Reading an antibody interface with a MoaD/ThiS family protein

The target is a MoaD/ThiS family protein from Tissierellia: MIIKISKVFLYNSDLKGVIELEIKDNTTVNDVIKLLSLDNTDYAMFFINDKIAGKSDMLKNEDTLTILPICDGG

The starting binder is an antibody Fv, with chains VH and VL: VH: EVQLVESGGGLVKPGGSLKLSCAASGFDFDYYKMSWVRQSPEKRLEWVATIRESGRKKYYPDSVKGRFTISRDNAKNTLYLQMSSLRSDDTAIYYCTRNNIGSNMFKYWGQGTILTVSS VL: DIVVTQSPKFMSTSAGDRVSITCKARQDIDDDLNWYQQKPGQSPKLLIYRASNRHTGVPDRFTGSGSGTDFTLTISSVQSEDVADYFCQQDYTTLVTFGAGTKLELK

In silico complex, binder last:
């Protein structure tokens, strides 16, 4: 699967902004967050194949997960 | 803590075979690519194999392709390297390494196991 | 394969000196170059990742720089504990390669 991560979450991280990863069955968005040791995801939005998603949603190896910061709005 | 412990090294005659093992602990083994890197008596480092998280894809340089096979048992958290048609220039310390997520940077290394190929 | 050429092979210096080790890639590899330190009797340890980022616990005197084809590891004031072999490594492709190494000794 492909994971795209905003630079906001990569400060002082050894991760790249685009990651290719193989996952096992029943892997959730939250499992990936823990695997990547992402802090501060309370202010993140998650998209699976460009559709809004939550931390409990399941992922497939064909999916693209995008992690972006929540905007405050204007 | 991440721990990688290699075993199975020894003395082998040219043309022989040997299988190395690496016991992994302290992390969820199934989510990481794993690799073998060797170091010659002259201290040169050479990457020799990488295996994808599921074991589905394997990668080798030309120097060992066809002679070495990397494999993994995710149920036992163990990485393997099956070596055959061994030559004197395969003599080295063999390190088990864990690739960083999404890259081929080697963040964690075991202590190594020694293979000597000599007549 | 992407060949990376490391120089010098050997360096003898005095404590407190500034030293530099270079690594040149045959092609543009962006910042996908890592540096490893190997002290006598030990396994290699990650020192610098993605050209310029110090790994956790690496002293400030170690600085990585460069991008594209030309990369440098600089030790601003060599200490006795820095006696080691140093290796660069590209991970731009799955077929990773290492530099030949640099042995650093104190006079």
């Amino acid at each position: 699967m492909i994971i795209k991560i905003s630079k906001v979450f990569l400060y002082n991280s050894d991760l790249k902004g685009v990651i290719e990863l193989e996952i096992k069955d029943n892997t959730t968005v939250n499992d990936v967050i823990k695997l990547l040791s992402l802090d501060n995801t309370d202010y993140a939005m998650f998209f699976i194949n460009d559709k809004i998603a939550g931390k409990s949603d399941m992922l497939k190896n064909e999916d693209t997960l995008t992690i972006l910061p929540i905007c405050d709005g204007g | 803590e991440v721990q990688l412990v290699e075993s199975g090294g020894g003395l082998v005659k040219p043309g022989g075979s040997l299988k190395l093992s690496c016991a992994a602990s302290g992390f969820d083994f199934d989510y990481y690519k794993m690799s073998w890197v060797r170091q010659s008596p002259e201290k040169r480092l050479e990457w020799v194999a990488t295996i994808r998280e599921s074991g589905r894809k394997k990668y080798y340089p030309d120097s060992v392709k066809g002679r070495f096979t990397i494999s993994r048992d995710n149920a036992k958290n163990t990485l393997y390297l099956q070596m055959s048609s061994l030559r004197s220039d395969d003599t080295a310390i063999y390190y088990c390494t864990r690739n960083n997520i999404g890259s081929n940077m080697f963040k964690y290394w075991g202590q190594g196991t020694i293979l000597t190929v000599s007549s | 394969d992407i060949v990376v050429t490391q120089s010098p092979k050997f360096m003898s210096t005095s404590a407190g000196d500034r030293v530099s080790i270079t690594c040149k890639a045959r092609q543009d590899i962006d910042d996908d170059l890592n540096w490893y330190q190997q002290k006598p009797g030990q396994s290699p340890k990650l020192l610098i990742y993605r050209a310029s980022n110090r790994h956790t616990g690496v002293p400030d005197r170690f600085t990585g720089s460069g991008s594209g084809t030309d990369f440098t590891l600089t030790i601003s004031s060599v200490q006795s504990e820095d006696v080691a072999d140093y290796f660069c490594q590209q991970d731009y492709t799955t077929l990773v390669t290492f530099g030949a190494g640099t042995k650093l000794e104190l006079k």

Numbering is sequential along each chain. Residues marked VH or VL belong to the binder, and all others to the target. The site includes a loop bearing Ser13, Asp14, Leu15 and Lys16, a strand from Ile19 to Leu21, a loop bearing Glu22, Ile23, Lys24 and Thr27, and the helical residues Leu35 and Leu36.

All structures here are models, and all effects on binding are computed from them rather than measured. Each design is made from the baseline, the best design so far, and compared with it.

Problem 1. VH Tyr32 packs against Leu35, and VH Ile101 against Leu15, Ile19, Leu35 and Leu36. What does VH Tyr32→Phe + Ile101→Phe do? Solution. Predicted affinity decreases. VH Phe32 loses steady contact, while VH Phe101 trades Ile19 for Leu21. A rigid ring may fit this hydrophobic patch less well than a branched chain, though either edit could be responsible.

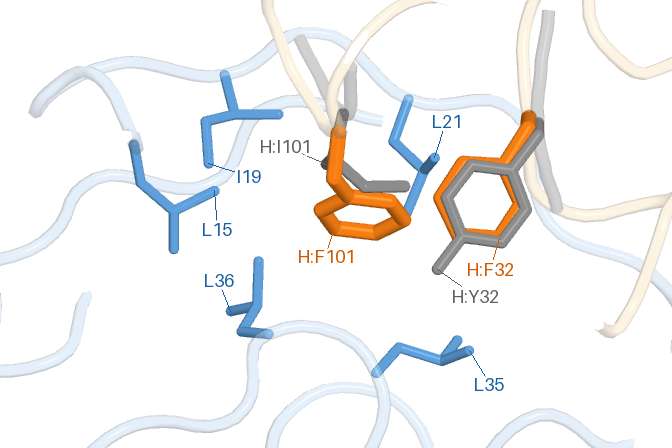
VH Ile101→Phe + Tyr32→Phe near Leu15, Ile19, Leu21, Leu35 and Leu36, with old side chains gray, new ones orange and target residues blue. In every panel, a dashed line is a polar contact in that particular model; the text follows the consensus of the predictions, so the two can differ.

Problem 2. VH Gly102 grazes Lys16, Ile19 and Glu20, VH Ser103 has no steady contact, and VL Asp32 forms a salt bridge with Lys16. How does VH Gly102→Arg + Ser103→Gly + VL Asp32→Asn fare? Solution. It is predicted to bind far worse, and no reliable pose emerges. Arginine may crowd a space suited to glycine, and neutral asparagine cannot keep the salt bridge.

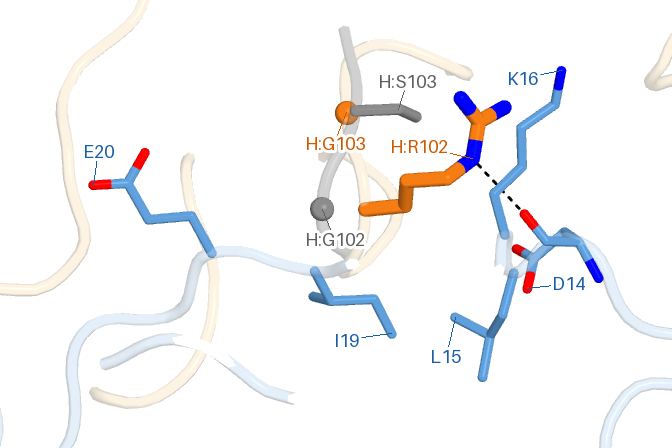
VH Gly102→Arg + Ser103→Gly beside Lys16, Ile19 and Glu20.

Problem 3. VH Asp30 pairs with Lys24. VH Glu53 makes a backbone hydrogen bond with Glu22 but brings a like charge close to it. What follows from VH Asp30→Glu + Glu53→Asn? Solution. The design ranks lower. Its placement is uncertain, so contacts cannot explain why keeping one charge and removing an apparent repulsion falls short.

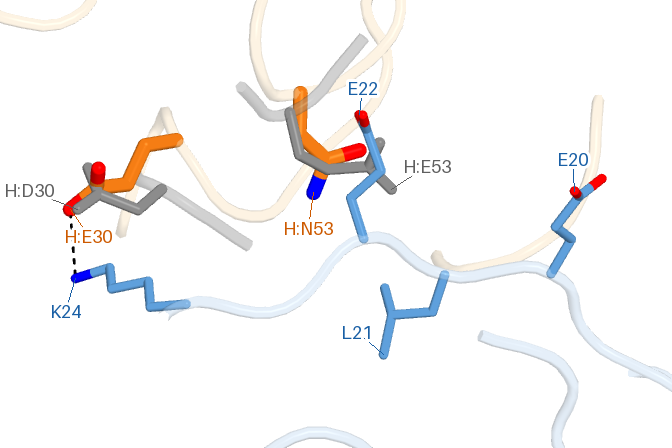
VH Asp30→Glu + Glu53→Asn near Glu22 and Lys24.

Problem 4. VH Glu53 lies against Glu22, and VH Asn100 hydrogen-bonds to the side chain and backbone of Asp14. What is the effect of VH Glu53→Lys + Asn100→His? Solution. Predicted affinity decreases sharply, leaving no dependable model of the complex. Lysine looks complementary to Glu22, but any benefit may be outweighed if histidine cannot reproduce asparagine's hydrogen bonds.

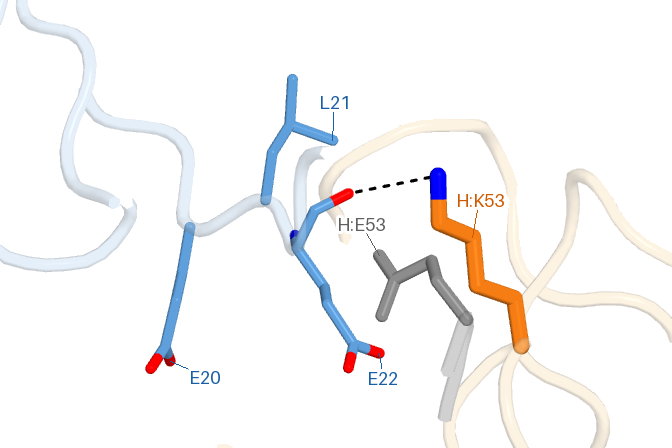
VH Glu53→Lys beside Glu20, Leu21 and Glu22.

Problem 5. VH Glu53 faces Glu22, and VH Ile101 rests on Leu15, Ile19, Leu35 and Leu36. How does VH Glu53→Gln + Ile101→Leu compare? Solution. The pair is predicted to improve binding and becomes the baseline. VH Gln53 keeps the packing and backbone bond with Glu22, VH Arg52 gains a salt bridge to that residue, and VH Leu101 packs on Leu15 and Leu35. Removing repulsion while preserving glutamate's length is a plausible reason, although neither edit is tested alone.

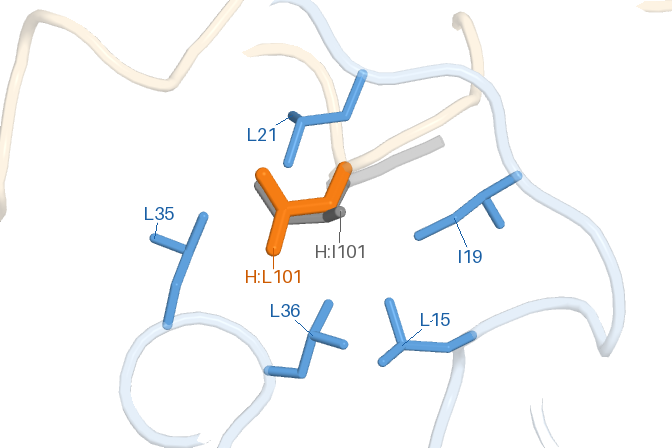
VH Ile101→Leu among Leu15, Ile19, Leu21, Leu35 and Leu36.

Problem 6. VH Tyr31 packs on Ile23, Lys24, Thr27 and Leu35 and hydrogen-bonds to Thr27, while VH Ser54 hydrogen-bonds to Glu22. What happens with VH Tyr31→Trp + Ser54→Tyr? Solution. The change is computed to be unfavorable. VH Trp31 lies against Leu21, Thr27, Asp31 and Leu35, and VH Tyr54 covers Glu22, Ile23 and Lys24. VH Asp28 and VH Asp30 lose their salt bridges to Lys24, perhaps a greater cost than the new packing repays.

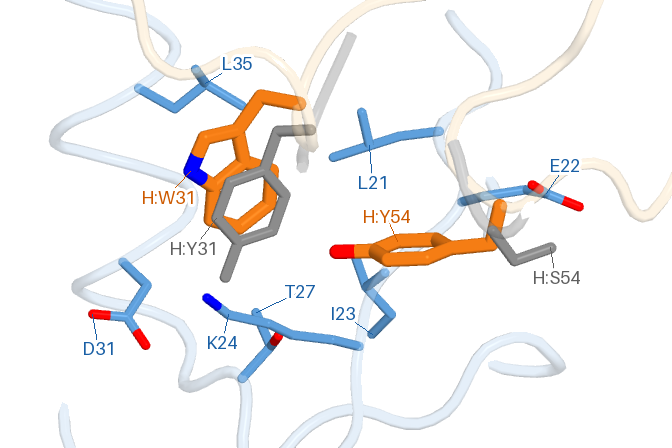
VH Tyr31→Trp + Ser54→Tyr near Leu21, Glu22, Ile23, Lys24 and Leu35.

Problem 7. VH Asp30 packs against Lys24 and pairs with its charge, next to VH Tyr31 on Ile23, Lys24, Thr27 and Leu35. Where does VH Asp30→Phe + Tyr31→Trp rank? Solution. It ranks about level with the baseline, which stays. VH Phe30 covers Glu22, Ile23 and Lys24, and VH Trp31 touches Leu21, Ile23, Lys24 and Leu35. Added packing seems to offset the lost salt bridge and hydrogen bonds.

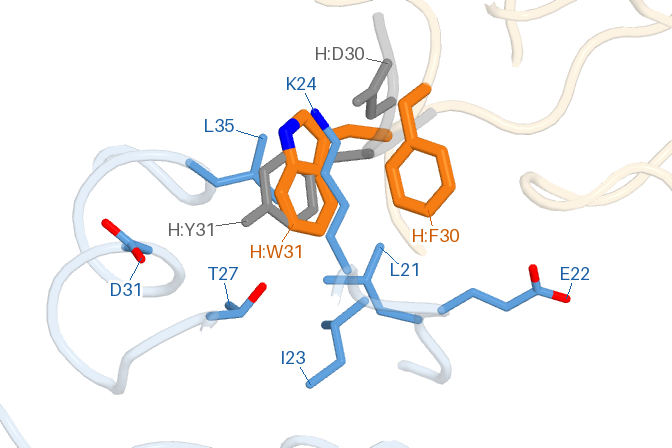
VH Asp30→Phe + Tyr31→Trp near Leu21, Ile23, Lys24 and Leu35.

Problem 8. VH Tyr31 hydrogen-bonds to Thr27, and VH Lys107 forms a salt bridge with Asp14. What does VH Tyr31→Phe + Lys107→Asp do? Solution. It is predicted to impair binding severely, and the binder finds no convincing position. Reversing the charge beside Asp14 probably turns attraction into repulsion, and losing the tyrosine hydroxyl may add to the cost.

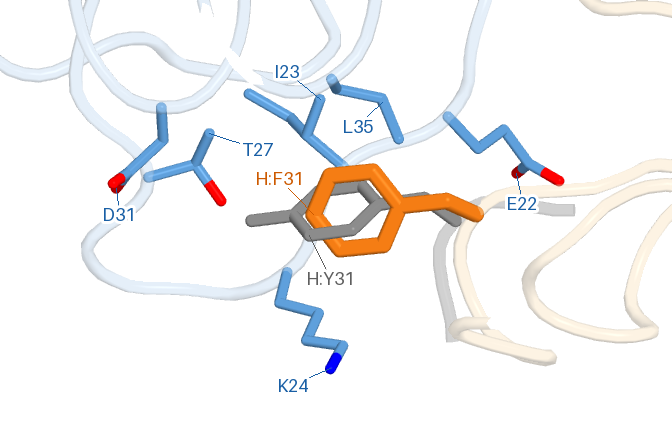
VH Tyr31→Phe beside Ile23, Lys24, Thr27 and Leu35.

Problem 9. VH Tyr31 spans Ile23, Lys24, Thr27 and Leu35. VL Tyr49, in the framework, packs on Asp14 and bonds to the Ser13 backbone. How does VH Tyr31→Ser + VL Tyr49→Thr fare? Solution. It is predicted to bind worse. VH Ser31 only brushes Leu21 and Lys24. VL Thr49 hydrogen-bonds to Asp14, while VH Asn100 loses its bond to that side chain. The missing ring at VH 31 is a likely cause.

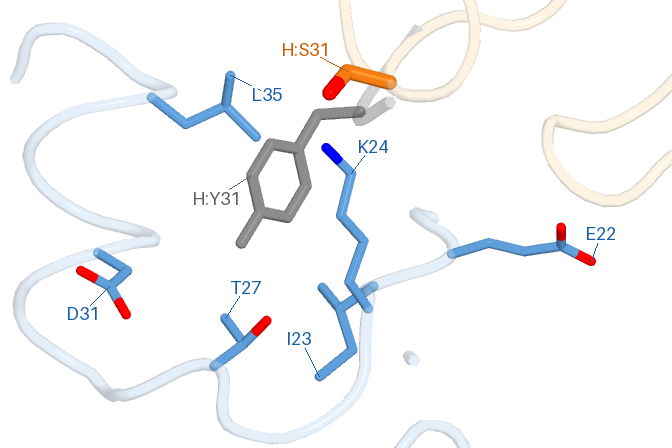
VH Tyr31→Ser near Ile23, Lys24, Thr27 and Leu35.

Problem 10. VH Tyr31 and VH Tyr32 both touch Leu35, and VH Ser54 bonds to Glu22. What comes of VH Tyr31→Trp + Tyr32→Phe + Ser54→Tyr? Solution. Predicted affinity decreases. VH Phe32 stays on Leu35, and the other new rings sit as in design 6. The salt bridges to Lys24 vanish again, suggesting that removing the hydroxyl at VH 32 leaves the same difficulty unresolved.

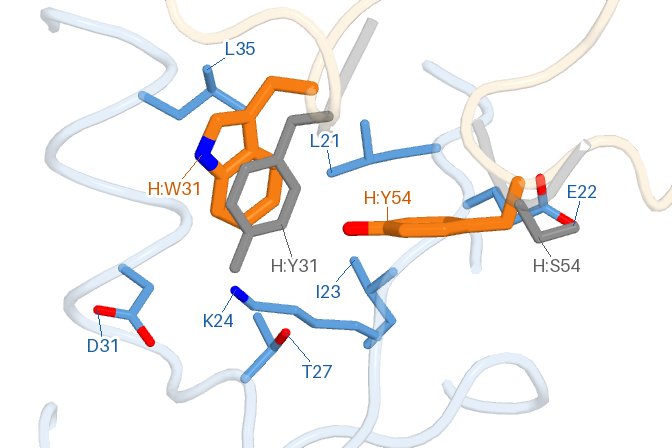
VH Tyr31→Trp + Ser54→Tyr beside Leu21, Glu22, Lys24, Thr27 and Leu35.

Problem 11. VH Asp30 pairs with Lys24, VH Tyr31 reaches from Ile23 to Leu35, and VH Ser54 bonds to Glu22. How does VH Asp30→Phe + Tyr31→Trp + Ser54→Tyr compare? Solution. Predicted affinity increases, and this becomes the baseline. VH Phe30 and VH Trp31 pack on Ile23 and Lys24, the latter also on Leu21 and Leu35. VH Tyr54 lies against Glu22 and Ile23 and bonds to the Ile23 backbone. Comparison with designs 6 and 7 shows that VH Phe30 and VH Tyr54 each help when the other rings are present. Phenylalanine probably replaces an aspartate left without its partner.

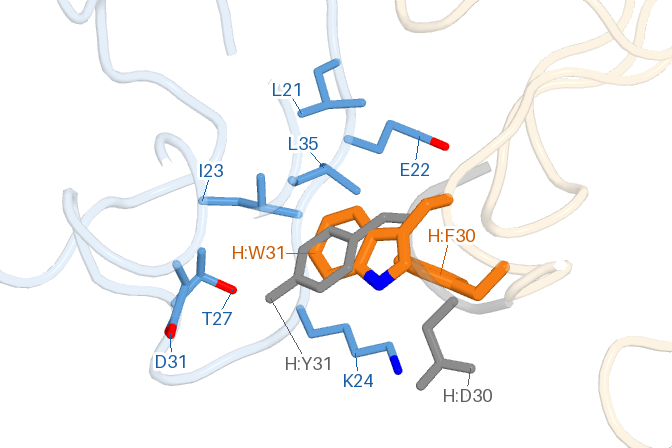
VH Asp30→Phe + Tyr31→Trp beside Leu21, Ile23, Lys24 and Leu35.

Problem 12. VH Phe30 and VH Trp31 cover Ile23 and Lys24, and VH Asn100 bonds to Asp14. What is the effect of VH Phe30→Asp + Trp31→Phe + Asn100→Arg? Solution. The design ranks far lower and has no trustworthy pose. It reduces the aromatic surface, and arginine may be too long for asparagine's place despite its complementary charge.

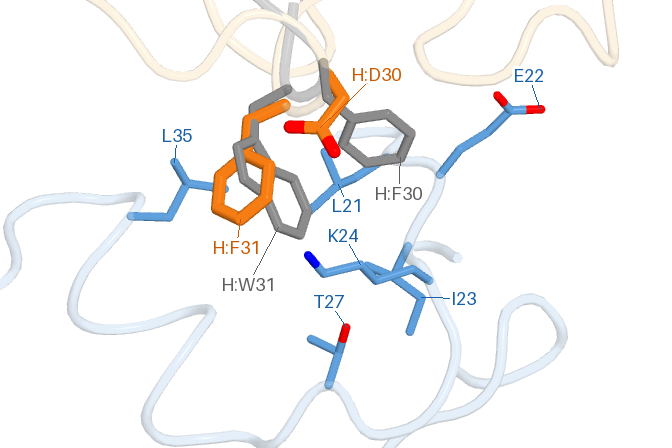
VH Phe30→Asp + Trp31→Phe near Leu21, Ile23, Lys24 and Leu35.

Problem 13. VH Ser103 packs on Lys16, and VL Arg50 hydrogen-bonds to the backbone of Ser13 and Leu15. What happens with VH Ser103→Lys + VL Arg50→Tyr? Solution. These edits are predicted to impair binding. Both new residues pack on Lys16, VL Tyr50 bonds to the Asp14 backbone, and VH Asn100 loses its bond to the Asp14 side chain. Tyrosine probably cannot bridge backbone carbonyls as arginine does, and the new lysine meets a like charge.

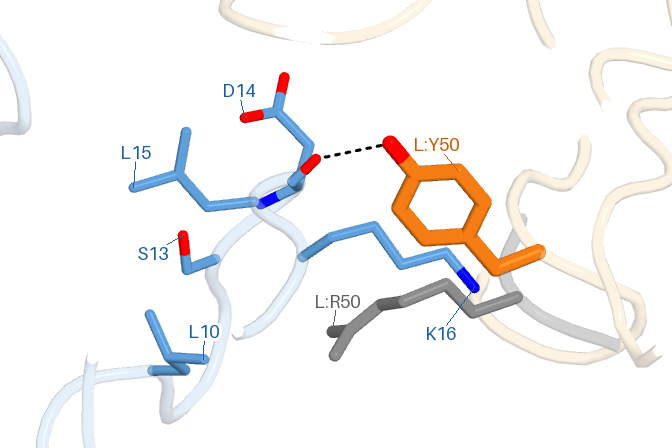
VL Arg50→Tyr beside Ser13, Asp14, Leu15 and Lys16.

Problem 14. VH Gln53 bonds to the Glu22 backbone, and VH Tyr54 packs on Glu22 and Ile23. What follows from VH Gln53→Tyr + Tyr54→Lys? Solution. The change is computed to be strongly unfavorable. VH Tyr53 bonds to the Glu20 backbone instead and packs on Leu21 and Glu22. VH Lys54 stays on Glu22 without forming a salt bridge and loses Ile23. The original backbone bonds and ring placement appear hard to replace.

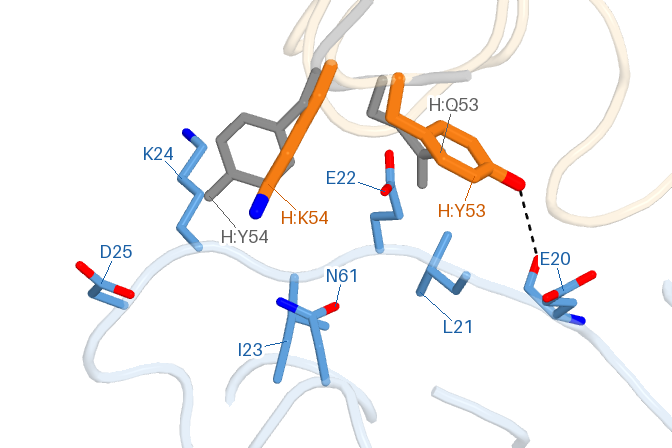
VH Gln53→Tyr + Tyr54→Lys along Glu20, Leu21, Glu22 and Ile23.

Problem 15. VL Tyr49 packs on Ser13 and Asp14 and bonds to the Ser13 backbone, while VL Val96 has no steady target contact. How does VL Tyr49→Ser + Val96→Ala fare? Solution. It is predicted to bind better and becomes the baseline. VL Ser49 scarcely reaches Asp14, VL Ala96 stays clear of the target, and VL Arg50 gains packing on Asp14. The arginine may have more room, but the contacts explain little of the gain.

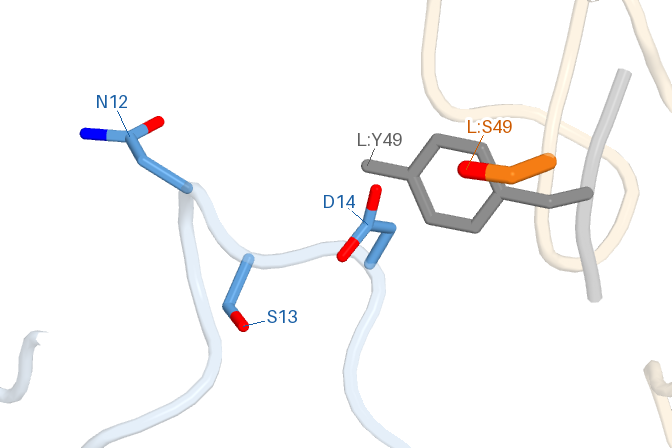
VL Tyr49→Ser near Asn12, Ser13 and Asp14.

Problem 16. VH Phe30 packs on Ile23 and Lys24, and VH Gly102 lightly touches Ile19 and Glu20. What does VH Phe30→Gln + Gly102→Tyr do? Solution. Predicted affinity decreases steeply, with no settled pose. One edit removes a packing ring, and the other, as in design 2, adds bulk where there may be little room.

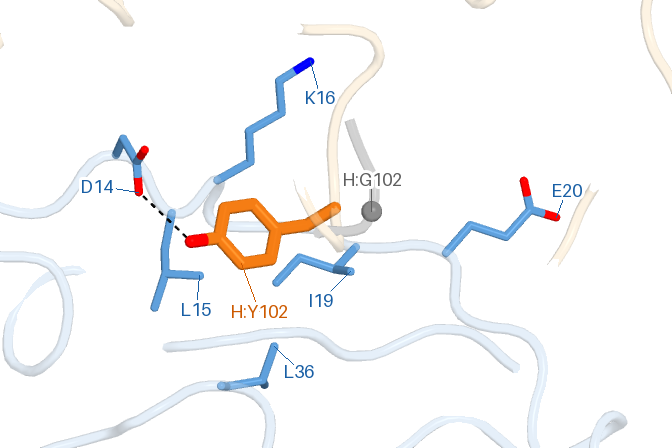
VH Gly102→Tyr beside Lys16, Ile19 and Glu20.

The best design overall is design 15, which is predicted to bind far better than the start and has a confidently modelled interface. It carries VH Asp30→Phe + Tyr31→Trp + Glu53→Gln + Ser54→Tyr + Ile101→Leu + VL Tyr49→Ser + Val96→Ala.

Its sequence is: VH: EVQLVESGGGLVKPGGSLKLSCAASGFDFFWYKMSWVRQSPEKRLEWVATIRQYGRKKYYPDSVKGRFTISRDNAKNTLYLQMSSLRSDDTAIYYCTRNNLGSNMFKYWGQGTILTVSS VL: DIVVTQSPKFMSTSAGDRVSITCKARQDIDDDLNWYQQKPGQSPKLLISRASNRHTGVPDRFTGSGSGTDFTLTISSVQSEDVADYFCQQDYTTLATFGAGTKLELK

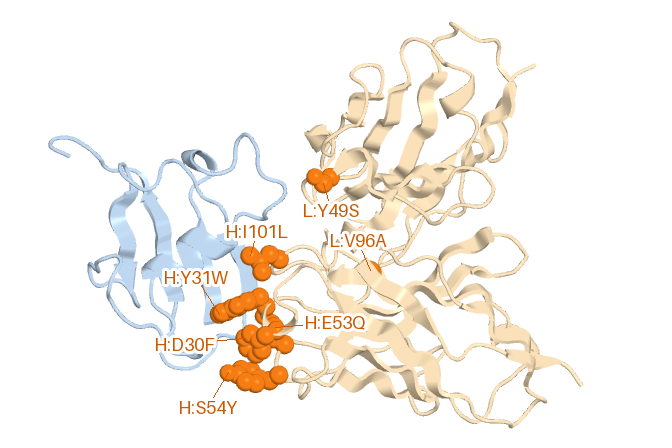
The whole final complex, with the target pale blue, the binder pale orange and side chains that differ from the start shown as orange spheres.

For this target, the predictions favor aromatic side chains placed together at VH 30, 31 and 54, covering Leu21 through Lys24 and Leu35. Beside acidic Glu22 they favor neutral VH Gln53, bonding to the backbone, with VH Arg52 pairing with Glu20 and Glu22. Aliphatic VH Leu101 suits Leu35 and Leu36.

At the other loop, the favored design keeps its polar partners: VH Asn100 and VH Lys107 for Asp14, VL Asp32 and VL Asp91 for Lys16, and VL Arg50 for the backbone of Ser13 and Leu15. It also has small residues at VL 49 and 96, whose separate effects are unknown.

The predictions disfavor bulk at VH 102, larger replacements for VH Asn100, a small residue at VH 31, like charges facing Asp14 or Lys16, and rings at both VH 31 and 54 while VH Asp30 remains. Because the edits come in groups, these warnings apply most firmly to the combinations tried.